Q: The target is the heme-degrading monooxygenase IsdG from Bacillales, with this sequence: MVIVQNKTLITKGNGDLLVERFNKVGQIEHAEGFLGLEVLTNMKSKEQDEIVISTRWESKDDFYLWTKSQAFRDAHSGKNKRPDYIIGNEVSFFSVDVVRMPIAQAL

The starting design is a 64-residue minibinder: SNSEEFLRMLVEMAEERLSPGERRELRRRMRRATEDEKFDIVMEFMRRGYGPAGVALFLLYAMQ

Backbone model:
Amino acid sequence: MVIVQNKTLITKGNGDLLVERFNKVGQIEHAEGFLGLEVLTNMKSKEQDEIVISTRWESKDDFYLWTKSQAFRDAHSGKNKRPDYIIGNEVSFFSVDVVRMPIAQAL
Amino acid sequence: SNSEEFLRMLVEMAEERLSPGERRELRRRMRRATEDEKFDIVMEFMRRGYGPAGVALFLLYAMQ
């Protein structure tokens, strides 16, 4: 099980615009091996807003297959809405080695 | 494998925006890379071809 995080750097004060793009069910929820998506805002005040798209997958290959399938759609869609608030990003891959759950999960 | 197919796709995308010399450099670095290094190498060349904002958008759209 892996977590893939896309840390996106946004012009200050515009982080909510990216958050709103993810405030709906998308196509990724149908992907094989997809286990969840969270949108995280770094609460620390900085010169840039930082929004993390954190996805969880059964395997790293599930993420690769999904991302490949979406890349071809973008390249051929011709819908190029390039928001001017996006500065850049960094992608991090994490192995999920331990999961601990609250005791209240029991019936 | 899905990782090989994905990385090959990204190399092709980067090469669309790279000079012949940069394309040779990318291929050379990919041959020498460990599996753990390949994604970071191709993202570096994607940034050269599409810019940092362009790469960020590509990945954001793919995660929707």

Where do they meet?

A: The binder's first helix lies against a target helix bearing Y64, T67, K68 and A71. Its fourth helix and tail reach target helix residues L18, R21 and F22, the loop around R82, and the strand around N89. All structures and binding effects here are computed predictions, not measurements.

Q: Binder A62 touches target T67 and makes a backbone hydrogen bond to target W66. Does A62L make the predicted association less stable?

A: No, it becomes far more stable, and this mutant is the current lead. Leucine keeps both contacts and adds target Q70 and A71, probably filling space that alanine leaves empty.

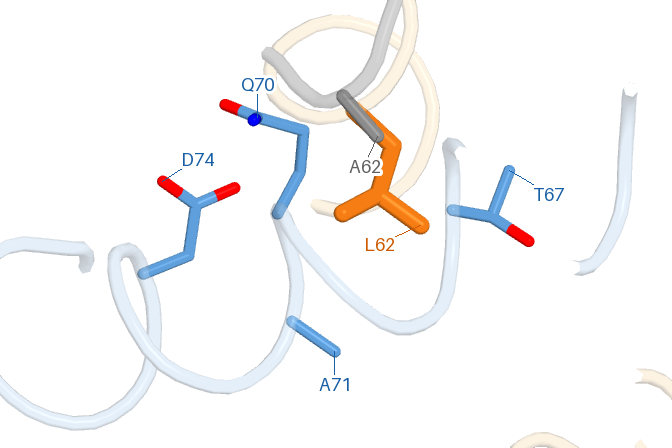
A62L beside target T67, Q70 and A71, with the old side chain gray, the new one orange and target residues blue. Only one of the repeated predictions is pictured each time, with dashes for its possible hydrogen bonds; the text follows the consensus of the predictions, so the two can differ.

Q: Binder F58 has no steady target contact in the current lead. With F58V, which direction would binding move?

A: Sharply downward, the prediction says. Valine makes no steady contact either, but binder N2 loses hydrogen bonds to target D61 and K68. The ring may help hold the binder's helices in position.

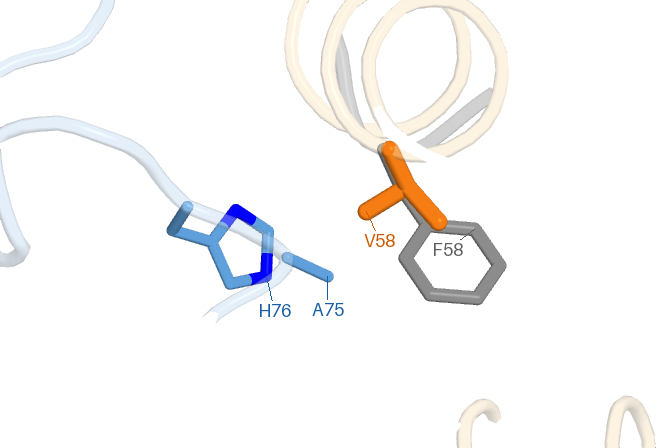
F58V with target A75 and H76.

Q: Binder A56 rests against target G88 and N89. Is A56N likely to make the binder stickier?

A: No, it is predicted to be far less sticky, and the complex cannot be modelled with confidence. A larger, polar side chain may fit poorly so close to the strand.

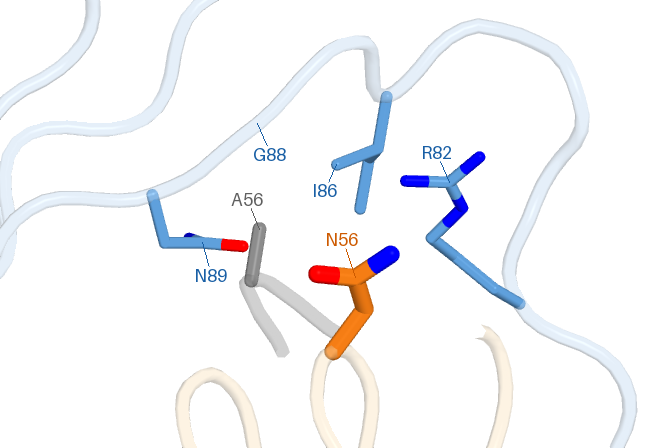
A56N with target I86, G88 and N89.

Q: Binder Y61 hydrogen-bonds to target R21. Does Y61E destabilize the modelled association?

A: No, it stabilizes it, and this becomes the current lead. Glutamate forms a salt bridge with R21, so charge pairing is the likely gain.

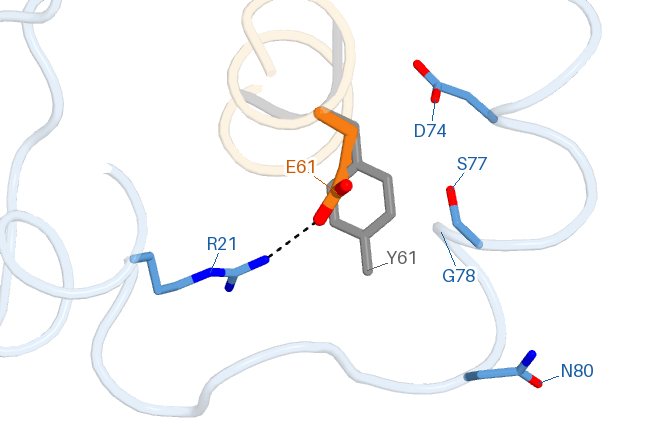
Y61E with target R21 and D74.

Q: Binder L60 touches target T8, L18 and F22. Suppose the current lead acquires L60Q along with A56S, by the target's G88 and N89. Which way does binding go?

A: Far downward, by prediction. Serine hydrogen-bonds to target T8 and glutamine to target R21, but binder A53 loses its backbone hydrogen bond with target I87. This mutant alone cannot show which mutation is responsible.

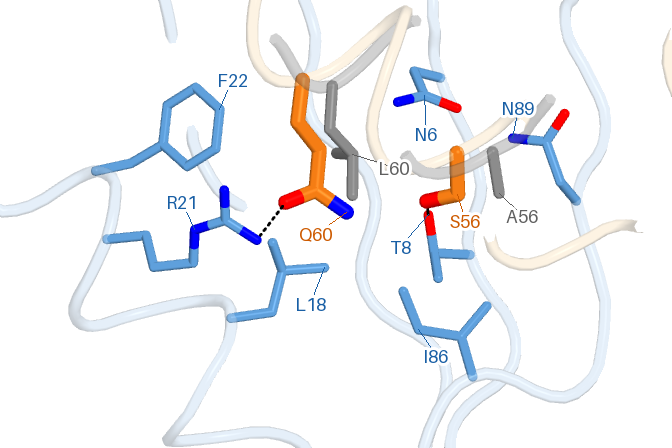
L60Q and A56S with target T8, L18, R21, F22 and N89.

Q: Binder M13 lacks any steady target contact. Is M13E likely to add stickiness?

A: No, predicted binding is much weaker, with no reliable placement on the target. Contacts don't explain this, though the charge might disturb the binder's own core.

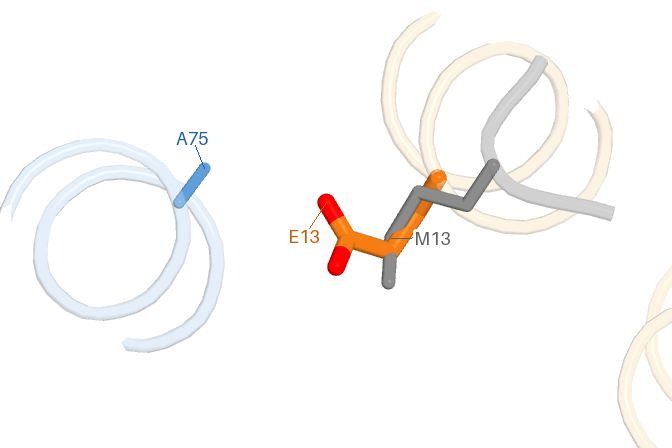
M13E with target A75.

Q: Does A56S alone, replacing the alanine against target G88 and N89, make association less stable?

A: Yes, far less stable in the prediction, although serine keeps both contacts and hydrogen-bonds to N89. A polar group must shed water to enter a tight spot, and the new bonds may not repay that cost.

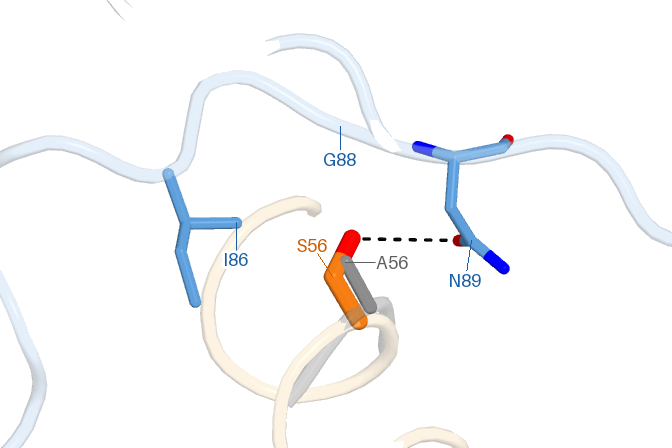
A56S with target I86, G88 and N89.

Q: And with L60Q alone, replacing the leucine against target T8, L18 and F22, where would binding move?

A: Steeply downward, most likely. Glutamine hydrogen-bonds to T8 and still reaches L18 and F22, but the backbone bond from binder A53 to target I87 goes. An amide probably suits this greasy patch poorly. Each half of the earlier pair is therefore harmful by itself.

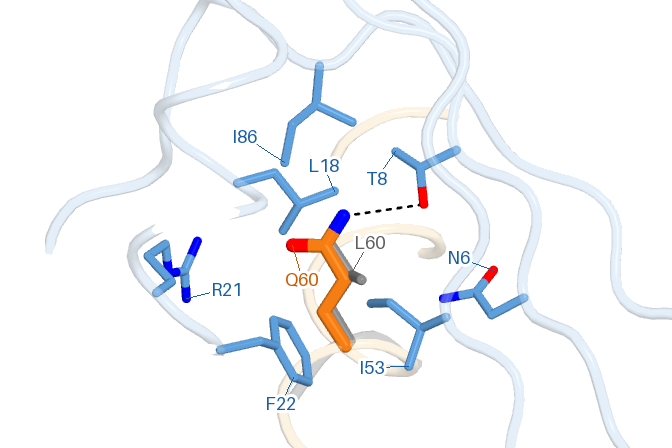
L60Q with target T8, L18 and F22.

Q: Binder F39 lies against target V91 and F93. Is F39V, together with L60E at the target's L18 and F22 patch, likely to be stickier?

A: No, the expectation is far weaker binding, and the predicted arrangement is uncertain. Shrinking the ring and burying a charge could both hurt, but their effects can't be separated.

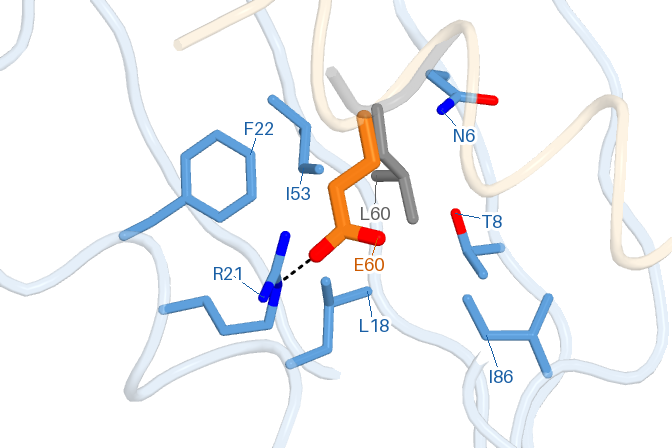
L60E with target T8, L18 and F22.

Q: Binder G54 only grazes target R82, while binder L57 touches target R82, P83 and I86. Do G54Q and L57M make association less stable?

A: No, it is predicted to be more stable, and both join the current lead. Glutamine still only grazes R82, and methionine keeps R82 and P83. Elsewhere, binder R47 gains a hydrogen bond to the backbone of target N89, and binder L59 meets target V91. Replacing glycine may steady the helix, but neither mutation can be credited alone.

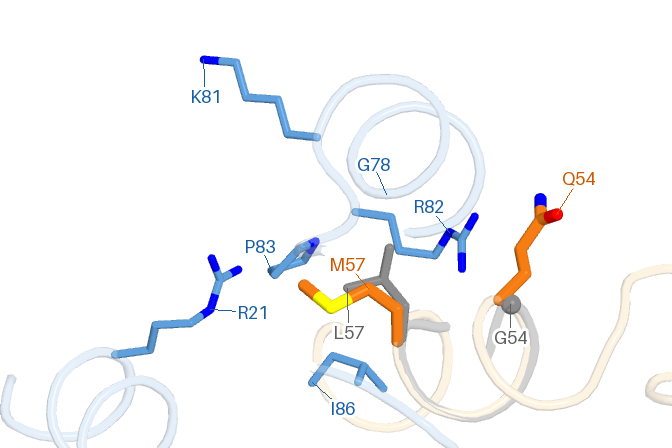
L57M and G54Q with target R82, P83 and I86.

Q: If this new lead acquires A56S, again at the alanine against target G88 and N89, how would binding move?

A: Far downward in the model. Serine hydrogen-bonds to N89, but binder R47 and A53 lose their bonds to the target strand's backbone. Even a hydroxyl seems to disturb this close fit.

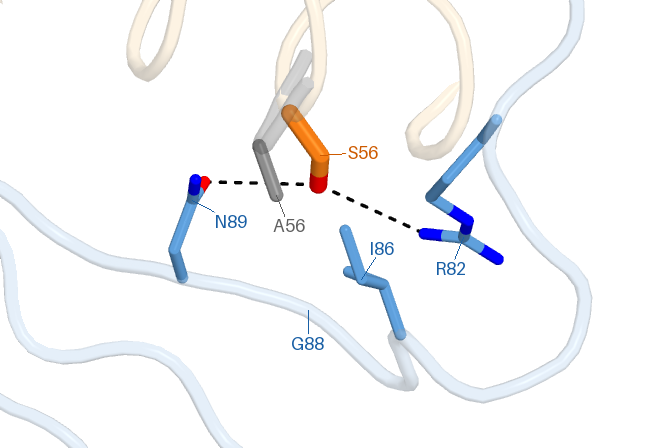
A56S with target R82, G88 and N89.

Q: Binder S3 touches target Y64, and binder M57 touches target R82 and P83. Are S3Q and M57E likely to make it stickier?

A: Yes, predicted binding improves, making this the current lead. Both keep those contacts, and E57 takes over the salt bridge to target R21 from binder E61. Binder Q64 also gains a hydrogen bond to R21. An acid plausibly suits a position flanked by arginines, though its share of the gain is unknown.

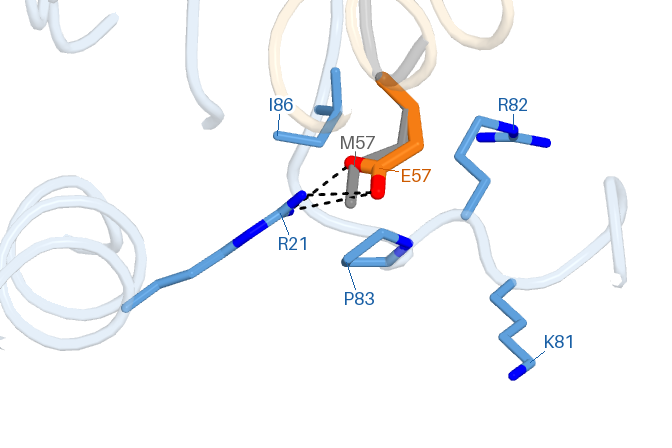
M57E with target R21, R82 and P83.

Q: Binder L59 touches target V91. Binder Q64 contacts target R21 and F22, and shares backbone hydrogen bonds with target Q27 and I28. Do L59A and Q64M destabilize association?

A: No, computed stability is about the same, so neither is kept. Alanine gives up V91 and methionine loses the hydrogen bond to R21. The tail's backbone bonds persist and may matter more.

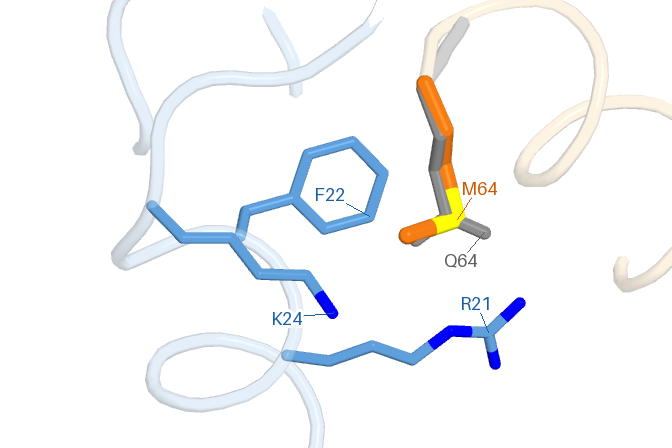
Q64M with target R21 and F22.

Q: Binder M9 sits against target A71 and F72. Where would M9Y take binding?

A: Probably nowhere, and the current lead stands. Tyrosine trades F72 for target A75 and hydrogen-bonds to the backbone of A71, apparently an even exchange.

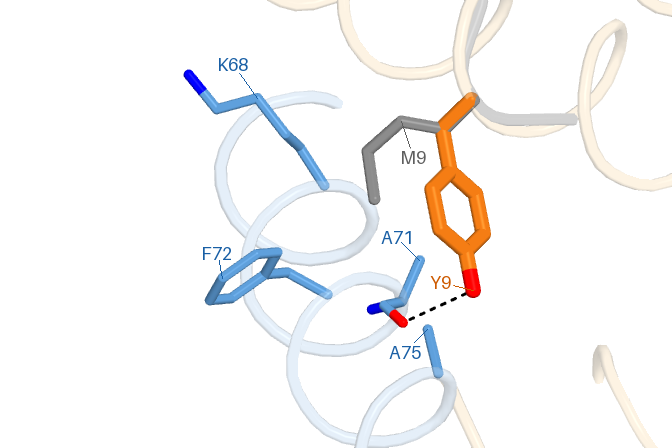
M9Y with target A71, F72 and A75.

Q: Binder E5 forms a salt bridge with target K68, and binder F6 touches target Y64, T67, K68 and A71. Are E5A and F6L likely to increase stickiness?

A: No, the pair is predicted to be less sticky. Alanine cannot make the salt bridge, and leucine no longer reaches A71. Either loss could be responsible.

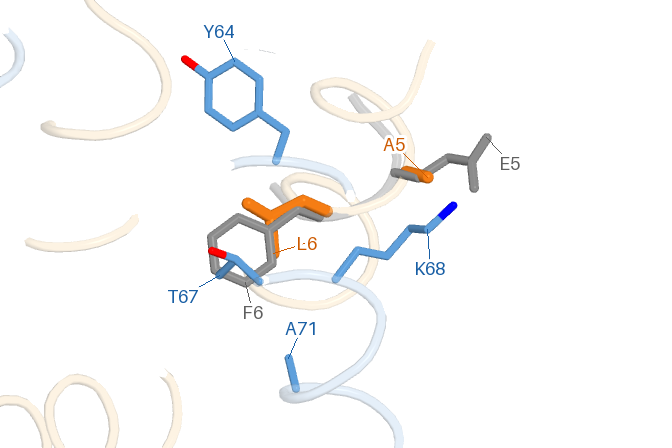
F6L and E5A with target Y64, T67, K68 and A71.

Q: Binder E16 has no lasting target contact. Does E16K make association less stable?

A: No, predicted stability is about the same, and it isn't kept. Lysine finds no steady partner either, which probably explains why the charge reversal matters little.

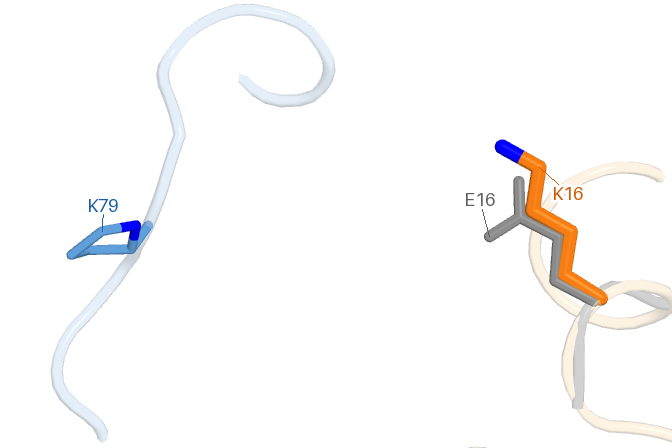
E16K with target K79.

Q: Binder R47 hydrogen-bonds to the backbone of target N89. With R47K, which way would binding move?

A: It is expected to stay flat, so arginine remains. Lysine makes the same bond, suggesting that either long donor serves.

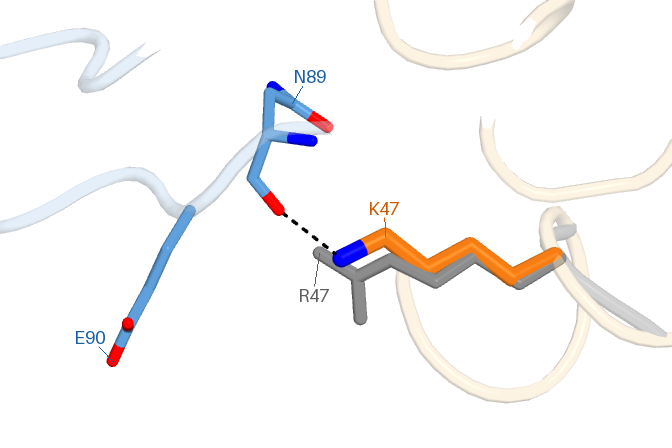
R47K with target N89 and E90.

Q: Binder L60 now touches target L18 and F22. Is L60I likely to be stickier?

A: No, likely unchanged, and it isn't adopted. Isoleucine keeps both and adds target T8 and I53, while binder M63 loses target T55. Nonpolar character seems to matter more here than exact shape.

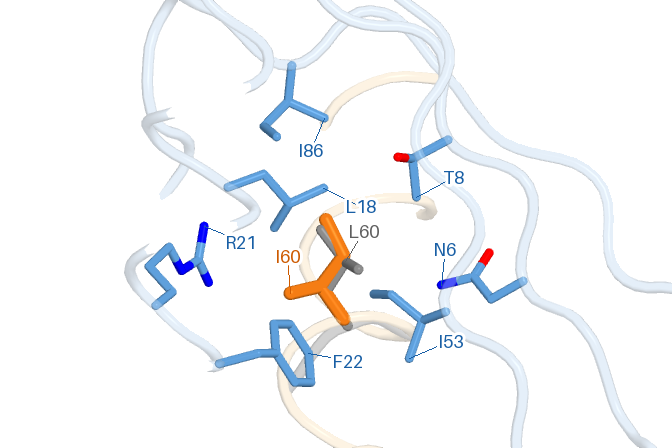
L60I with target T8, L18, F22 and I53.

Q: Which design is best overall?

A: The one carrying S3Q, G54Q, L57E, Y61E and A62L, which has a confidently modelled interface and far better predicted binding than the start: SNQEEFLRMLVEMAEERLSPGERRELRRRMRRATEDEKFDIVMEFMRRGYGPAQVAEFLLELMQ

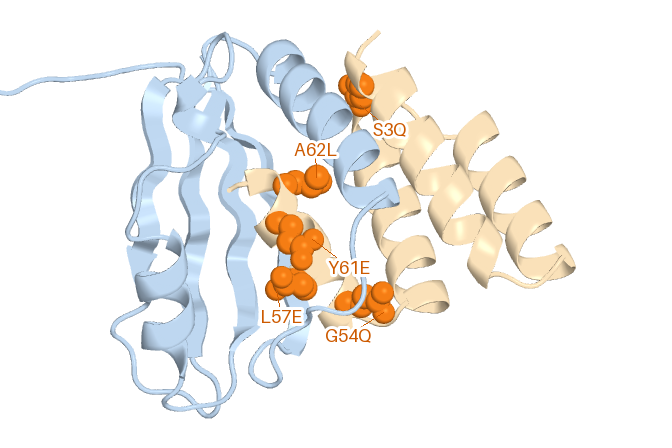
The final complex, with the target pale blue, the binder pale orange and side chains that differ from the start as orange spheres.

Q: What does this target want from a binder?

A: The predictions favor a closely fitting fourth helix. That means alanine at binder position 56 against target G88 and N89, leucine or isoleucine at 60 against target L18 and F22, and leucine at 62 against target T67, Q70 and A71. They also favor an acid near target R21. Binder E57 supplies it in the final design, leaving binder E61 close to the like charge of target D74.

Around these, the predictions support keeping binder E5 and F6 as a pair by target K68, along with the backbone bonds from binder A53 and Q64. Binder positions 9, 16 and 47 tolerate the substitutions tried.

They disfavor polar side chains at binder positions 56 and 60, even ones that add hydrogen bonds. They also warn against shrinking binder F58 or putting an acid in place of binder M13, although neither steadily touches the target.